Biochemist: The target is a bacterial ubiquitin-like domain-containing protein.

Target sequence: MSQISVTLVRADTNQEFDVELPDDASIQELLPALVKELGLPLTGPDGNQVAYELSNKRTGREYKEADSLGSAGTKSGDVLLLTSTFVAGARA

Starting nanobody: QVQLQESGGGLVQAGGSLRLSCAASGRTSSIISMGWFRQAPGKEREFVTAISMRGGSTNYADSVKGRFTISRDNAKNTAYLQMNSLKPEDTAVYYCAGKVVITGELRIKQKYWGQGTQVTVSS

Folding the sequences together gives this model.
Amino acid sequence: MSQISVTLVRADTNQEFDVELPDDASIQELLPALVKELGLPLTGPDGNQVAYELSNKRTGREYKEADSLGSAGTKSGDVLLLTSTFVAGARA
Amino acid sequence: QVQLQESGGGLVQAGGSLRLSCAASGRTSSIISMGWFRQAPGKEREFVTAISMRGGSTNYADSVKGRFTISRDNAKNTAYLQMNSLKPEDTAVYYCAGKVVITGELRIKQKYWGQGTQVTVSS
């Protein structure tokens, strides 16, 4: 049950957060908690829902929901990119 | 949510002393540790020392043990770094860091940084 220190970067704003995260929690658990606690938007300009994805800059890989930081080989000092997408098919 | 303000940097001759302060403001009740990192030109930021705001335990980089002492004042949410027997190799920008719990259920923590204060040790 260890912690990994990473820099989390919002890709759209380049805003950075230095965080210490558990290496054994799933991305499915971590990502919503990060979105909530860091104050990231849940809706876009048109009212569309925002989906967040997390990737590792060093490895170039996207984390899957069932991954943990540890199982995906995340190392302390890594930069994690948080990207947002808007859900397709939203009303105009 | 937490702001850190360093003070006390400056120019000092080798063998001298300086005392740095780092005052925290904002949501300070969530701070679990405070400490100092430093960065010399062309080098990566390195750990210097930290103190637990809960139990007061301390940790020091080997390069500063016996010369630097960290202390705290919980009532003022302030950490102090006493730097004695300063060497030219101690020249760097010193950054205060604070670690804050942002959600305890997942043990997620965030590190906050001050703006840095220059320490210059002349030979």
């Amino acid at each position: 049950m260890s912690q990994i220190s990473v820099t989390l970067v919002r890709a759209d704003t380049n805003q950075e957060f230095d965080v210490e995260l558990p290496d054994d929690a799933s991305i499915q658990e971590l990502l919503p908690a990060l979105v909530k606690e860091l104050g990231l938007p849940l809706t876009g300009p048109d009212g569309n829902q925002v989906a967040y994805e997390l990737s590792n800059k060093r490895t170039g890989r996207e984390y899957k929901e069932a991954d943990s930081l540890g199982s995906a080989g995340t190392k302390s000092g890594d930069v994690l990119l948080l990207t947002s997408t808007f859900v397709a098919g939203a009303r105009a | 949510q937490v702001q850190l303000q360093e003070s006390g940097g400056g120019l000092v001759q080798a063998g001298g002393s300086l005392r740095l302060s780092c005052a925290a403001s904002g949501r300070t009740s969530s701070i679990i540790s405070m400490g100092w990192f430093r960065q010399a030109p062309g080098k990566e930021r390195e750990f210097v020392t930290a103190i637990s705001m809960r139990g007061g335990s301390t940790n020091y980089a080997d390069s500063v043990k016996g010369r630097f002492t960290i202390s705290r004042d919980n009532a003022k949410n302030t950490a102090y770094l006493q730097m004695n027997s300063l060497k030219p190799e101690d020249t760097a920008v010193y950054y205060c860091a604070g670690k804050v719990v942002i959600t305890g259920e997942l043990r997620i923590k965030q590190k906050y940084w001050g703006q840095g204060t220059q320490v210059t040790v002349s030979s």

All structures and binding effects here are computed rather than measured, with each outcome judged from the interface of a predicted complex.

Numbering sequentially along each chain, what happens when the binder's Arg107, in CDR3, is mutated to Tyr?

Structural biologist: The mutant is predicted to bind about as tightly as the start, which remains our working design. Arginine rests against the target's Met1, whereas tyrosine gives up that contact and makes a backbone hydrogen bond to the target's Gln3. The exchange appears roughly even.

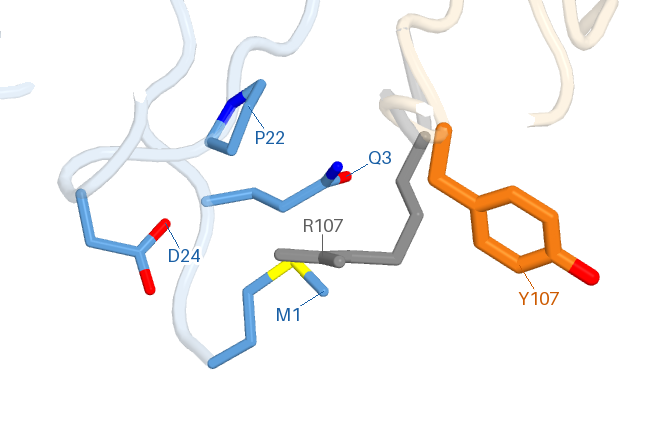
Arg107 to Tyr, with the old side chain gray, the new one orange, and target residues including Met1 and Gln3 blue. Only one of the repeated predictions is pictured each time, with dashes for its possible hydrogen bonds; the discussion ignores those that don't recur across predictions.

Biochemist: What about Ser52 to Glu in CDR2, together with Arg107 to Pro and Gln110 to Arg in CDR3?

Structural biologist: This mutant is predicted to bind more tightly and becomes the working design. Position 52 has no lasting target contact before or after. Pro107 still touches the target's Met1, adding Pro22 and a backbone hydrogen bond to Gln3. Where Gln110 meets only the target's Val19, Arg110 also reaches Phe17 and Leu38. Nearby, binder Leu106 gains target Ala25, and binder Ile108 gains target Ala33.

Proline may stiffen the loop while arginine's long side chain covers a hydrophobic patch, but no single mutation can take the credit.

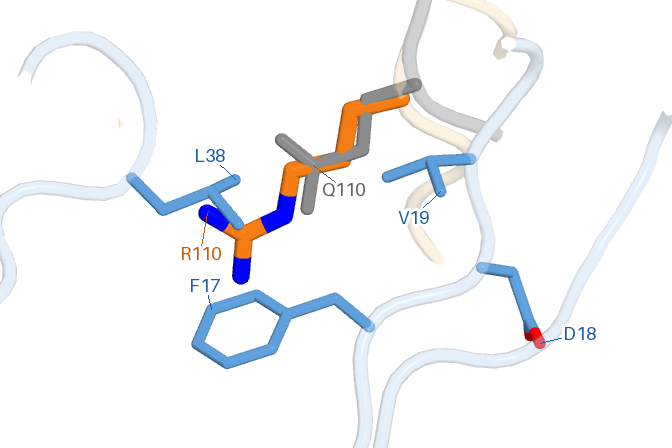
Gln110 to Arg, with target Phe17, Val19 and Leu38.

Biochemist: Staying in CDR3, how does Arg110 to Ser fare?

Structural biologist: It is predicted to bind far more weakly, so arginine stays. The mutant cannot be placed reliably on the target. My inference is that serine is too short and polar to cover the target's Phe17, Val19 and Leu38.

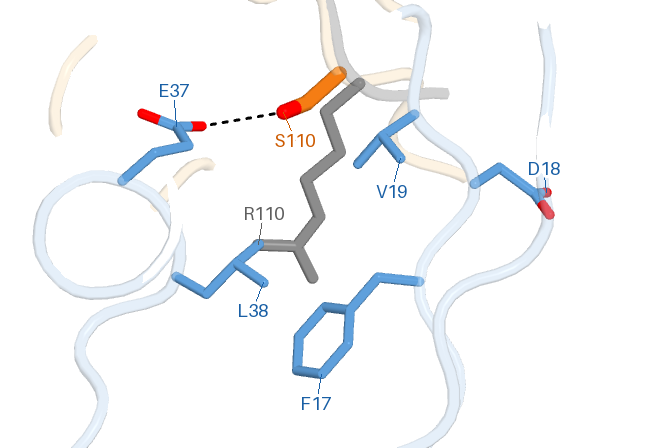
Arg110 to Ser, with target Phe17, Val19 and Leu38.

Biochemist: And Pro107 to Ala, Ile108 to Leu and Lys109 to Ser together?

Structural biologist: That combination is predicted to bind more weakly and is dropped. In the working design, Pro107 touches the target's Met1 and Pro22, and Ile108 sits against its Leu21, Ala33 and Leu34. Lys109 hydrogen-bonds to the target's Gln3 and holds Glu20 through both a salt bridge and backbone pairing. Serine cannot supply that charge, but with simultaneous changes and an uncertain pose, the cause remains open.

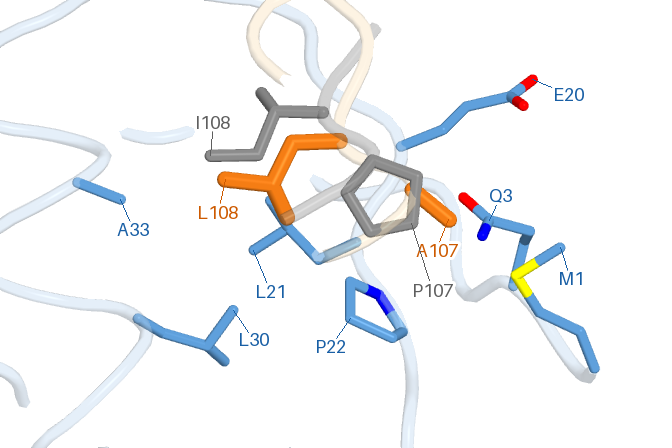
Ile108 to Leu and Pro107 to Ala, with target Met1, Leu21, Pro22 and Ala33.

Biochemist: What does Leu106 to Tyr do?

Structural biologist: The prediction is that it binds more weakly, so leucine is kept. Leucine lies against the target's Ala25 and the helix residues Glu29 and Leu30. Tyrosine retains the first two and hydrogen-bonds to Glu29, but loses Leu30. A new hydrogen bond, which must compete with water, apparently does not repay the lost hydrophobic fit.

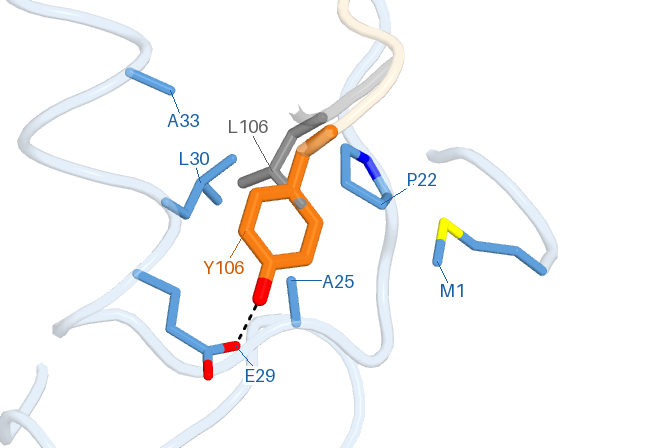
Leu106 to Tyr, with target Ala25, Glu29 and Leu30.

Biochemist: And Leu106 to Trp?

Structural biologist: This too is predicted to bind more weakly and is set aside. Its contacts are uncertain, but the two results suggest that the surface around the target's Leu30 suits a modest aliphatic side chain better than a broad aromatic ring.

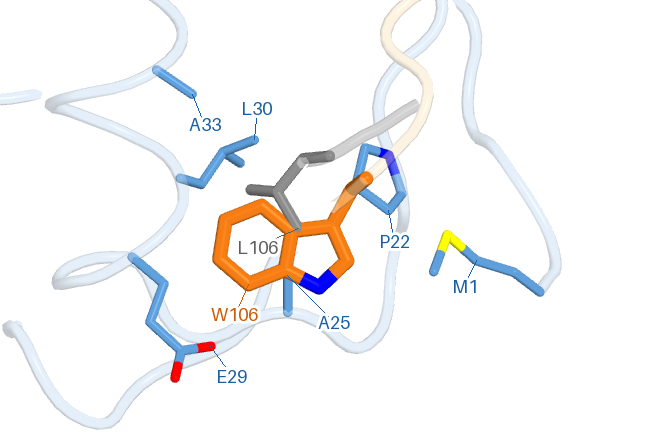
Leu106 to Trp, with target Ala25, Glu29 and Leu30.

Biochemist: How about Arg110 to His?

Structural biologist: With histidine, the nanobody is predicted to bind more weakly, though the drop is smaller than with serine. We keep arginine. No dependable arrangement emerges, so I can only suggest that the compact ring lacks arginine's reach across the target's Phe17, Val19 and Leu38.

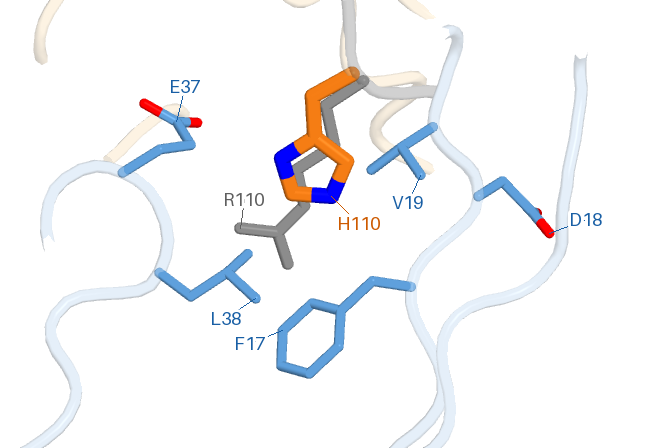
Arg110 to His, with target Phe17, Val19 and Leu38.

Biochemist: Suppose Leu106 to Ile, Ile108 to Arg and Arg110 to Tyr are combined?

Structural biologist: The mutant is predicted to bind far more weakly and is not carried forward. All three original side chains touch hydrophobic target residues, and where their replacements sit is unclear. A charge facing the target's Leu21 and Leu34 is a plausible problem, although this mutant does not isolate it.

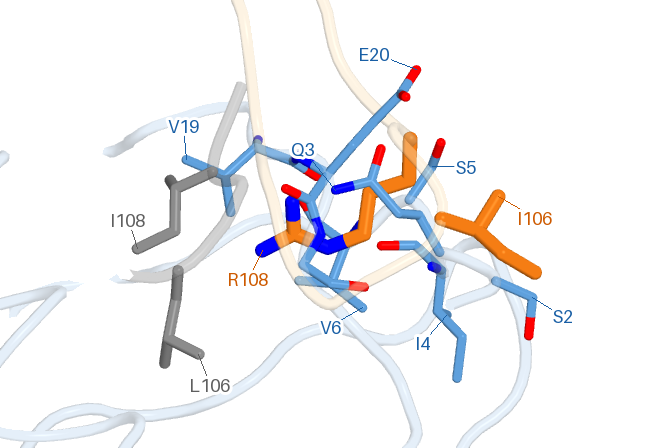
Ile108 to Arg and Leu106 to Ile, overlaid on the working design's pose, with target Gln3, Val19, Glu20 and Leu21.

Biochemist: What about Lys99 to Arg, Thr103 to Arg and Ile108 to Arg?

Structural biologist: It is also predicted to bind far more weakly, leaving the working design unchanged. Beforehand, Lys99 forms a salt bridge with the target's Glu20, Thr103 has no consistent partner, and Ile108 occupies the hydrophobic patch. Afterward, the complex is too uncertain to read. The target is acidic, yet simply adding positive charge does not seem to be enough.

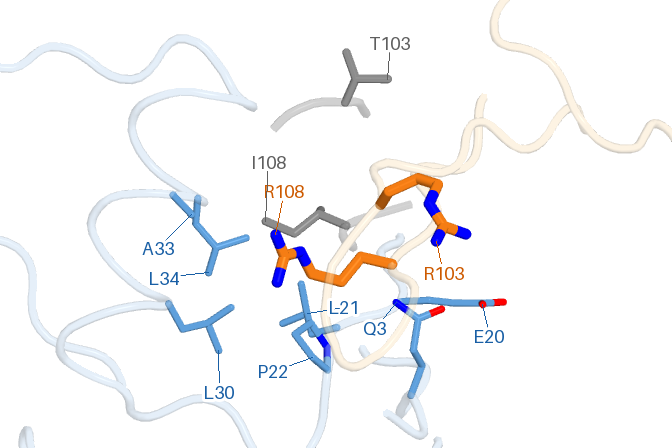
Ile108 to Arg and Thr103 to Arg, overlaid on the working design's pose, with target Leu21, Ala33 and Leu34.

Biochemist: And Leu106 to Asn, Lys109 to Asn and Arg110 to His?

Structural biologist: This mutant is predicted to bind much more weakly and is discarded. It removes the leucine touching the target's Leu30, the charge paired with its Glu20, and the arginine lying over its Phe17. The new contacts cannot be assigned. Histidine is already unfavorable alone, and the asparagines probably add to the cost.

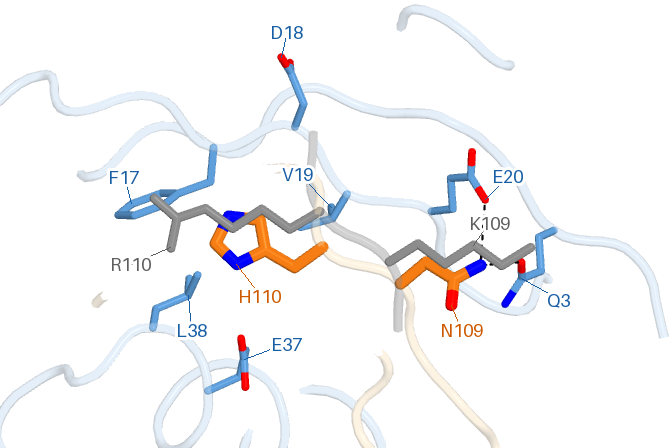
Lys109 to Asn and Arg110 to His, with target Gln3, Phe17, Val19 and Glu20.

Biochemist: What comes of Thr103 to Val, Leu106 to Ser and Arg110 to Lys?

Structural biologist: Again the nanobody is predicted to bind far more weakly, so none is adopted. There is no trustworthy pose to inspect. Serine would offer the target's Leu30 little nonpolar surface, and lysine keeps arginine's charge without its flat guanidinium group. Either could matter, as could the valine.

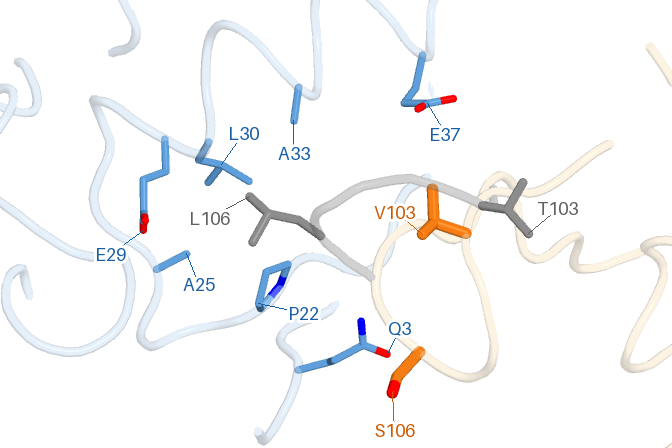
Leu106 to Ser and Thr103 to Val, overlaid on the working design's pose, with target Glu29, Leu30 and Glu37.

Biochemist: What does Ile108 to Arg do by itself?

Structural biologist: Even this single mutant is predicted to bind far more weakly, and isoleucine stays. The target's Leu21, Ala33 and Leu34, which surround the isoleucine, offer nothing to compensate a buried charge. That explanation is an inference, since the mutant's placement is unreliable, but this mutation could account for much of the loss in both combinations containing it.

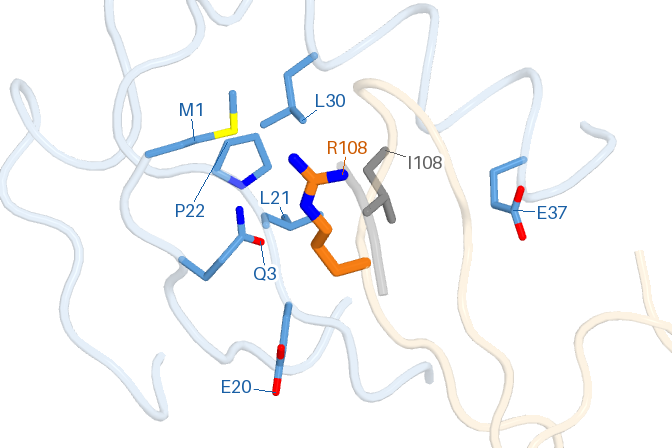
Ile108 to Arg, with target Leu21, Leu30 and Glu37.

Biochemist: How about Thr103 to Ile, Leu106 to Ala and Lys111 to Arg?

Structural biologist: Together they give a mutant predicted to bind much more weakly, which we leave behind. Thr103 has no stable contact to lose, and Lys111 pairs with the target's Asp18 through its backbone, as arginine could in principle. Trimming Leu106 away from the target's helix is therefore my suspicion, but the modelled complex is too doubtful to confirm it.

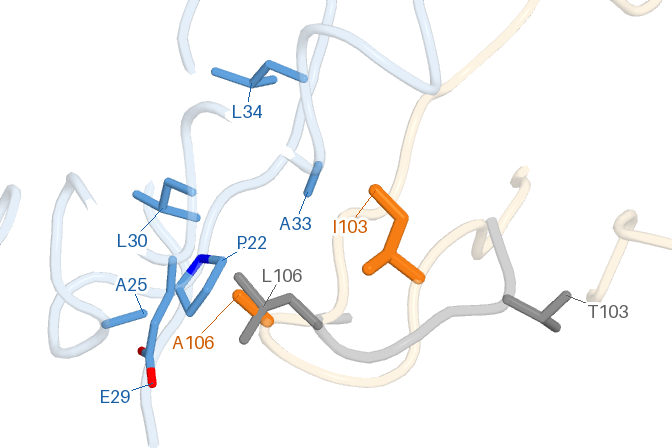
Leu106 to Ala and Thr103 to Ile, with target Ala25, Glu29, Leu30 and Ala33.

Biochemist: And Ile108 to Trp?

Structural biologist: Predicted binding is about the same, so the working design keeps isoleucine. Tryptophan retains the target's Leu21 and Leu34 and exchanges Ala33 for Val19 and Glu37, while binder Leu106 loses touch with target Leu30. The site seems to accept a larger hydrophobic group, with gains and losses that cancel.

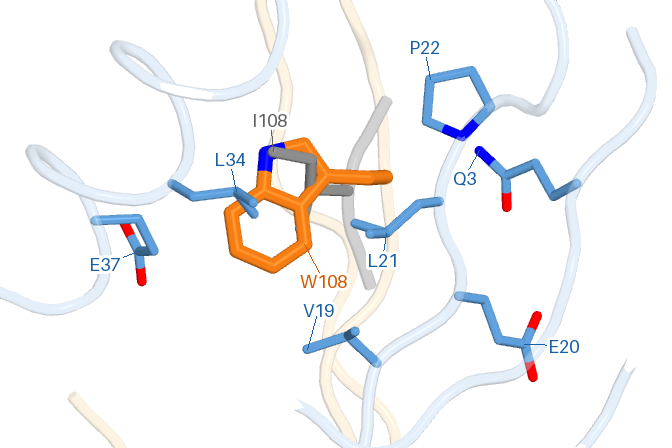
Ile108 to Trp, with target Val19, Leu21, Leu34 and Glu37.

Biochemist: What happens with Lys111 to Thr?

Structural biologist: It is predicted to bind more tightly, and Thr111 joins the working design. Both residues make the same backbone-to-backbone hydrogen bond with the target's Asp18, so the contacts do not explain the gain. Possibly threonine, being beta-branched, favors the extended shape needed to pair with that target strand.

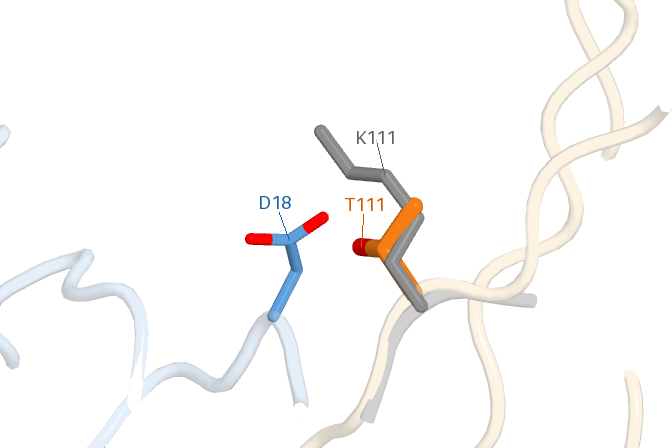
Lys111 to Thr, with target Asp18.

Biochemist: And from there, Thr111 to Ile?

Structural biologist: The mutant is predicted to bind about equally well, so threonine remains. Isoleucine preserves the backbone bond and adds packing against the target's Asp18 and Glu20. Meanwhile, binder Lys99 gains packing on Glu20 and binder Lys109 loses it. Isoleucine is also beta-branched, which fits the idea that backbone shape matters here.

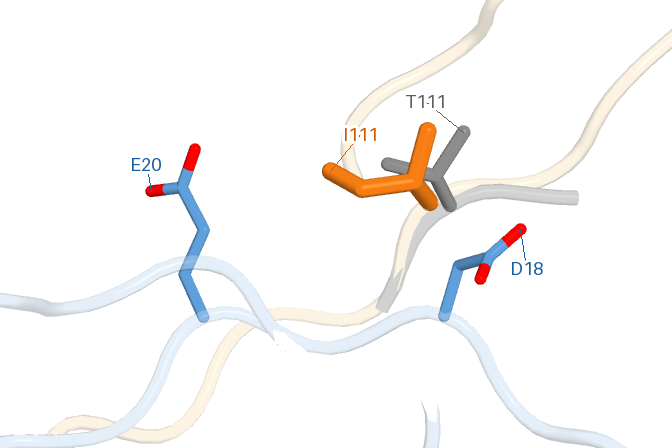
Thr111 to Ile, with target Asp18 and Glu20.

Biochemist: What about Thr103 to Asn?

Structural biologist: This mutant is predicted to bind far more tightly and becomes the working design. Threonine has no persistent contact, whereas asparagine rests against Glu37 on the target's helix and hydrogen-bonds to it. Its amide reaches farther than threonine's hydroxyl, which probably helps it donate to the glutamate.

Other contacts shift too and may contribute. Binder Lys99 gains packing on target Glu20, and binder Ile108 on target Leu30. Binder Leu106 trades the target's Ala25 for Pro22, which binder Pro107 releases.

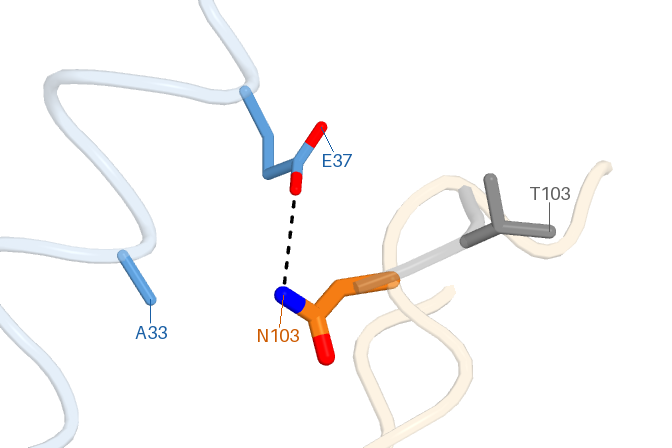
Thr103 to Asn, with target Ala33 and Glu37.

Biochemist: Which design comes out best overall?

Structural biologist: The one carrying Ser52 to Glu, Thr103 to Asn, Arg107 to Pro, Gln110 to Arg and Lys111 to Thr. It is predicted to bind far more tightly than the start, and its interface is modelled with confidence.

Final sequence: QVQLQESGGGLVQAGGSLRLSCAASGRTSSIISMGWFRQAPGKEREFVTAIEMRGGSTNYADSVKGRFTISRDNAKNTAYLQMNSLKPEDTAVYYCAGKVVINGELPIKRTYWGQGTQVTVSS

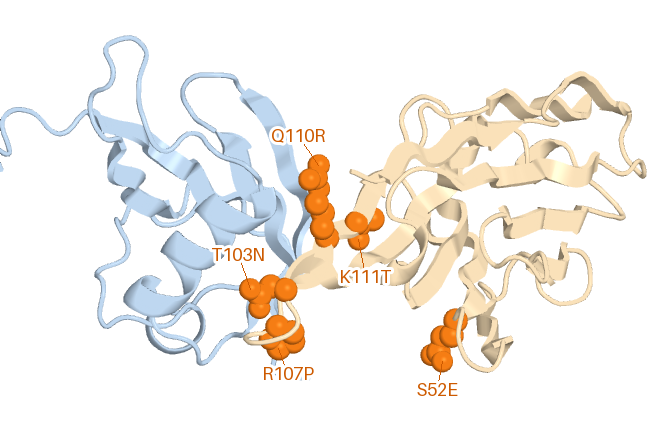
The whole final complex, with the target pale blue, the binder pale orange and side chains that differ from the start as orange spheres.

Biochemist: So what does this target want from a binder?

Structural biologist: The predictions favor a CDR3 that pairs with the target's strand while covering the hydrophobic surface between strand and helix. The backbones of binder Lys109 and Thr111 pair with target Glu20 and Asp18, and a beta-branched residue suits position 111. Around them, binder Lys99 supplies a salt bridge to Glu20, Pro107 and Lys109 hydrogen-bond to target Gln3, and framework Trp113 hydrogen-bonds to Asp18.

For packing, they favor leucine at 106 against the target's Leu30, a hydrophobic isoleucine or tryptophan at 108 against its Leu21 and Leu34, and a long arginine at 110 over its Phe17 and Val19. At 103, they favor asparagine as a partner for the target's Glu37.

They argue against aromatic rings at 106, arginine at 108, and serine or histidine at 110. Small or polar residues at 106 and loss of Lys109 also look unfavorable, though that evidence comes only from combined mutations.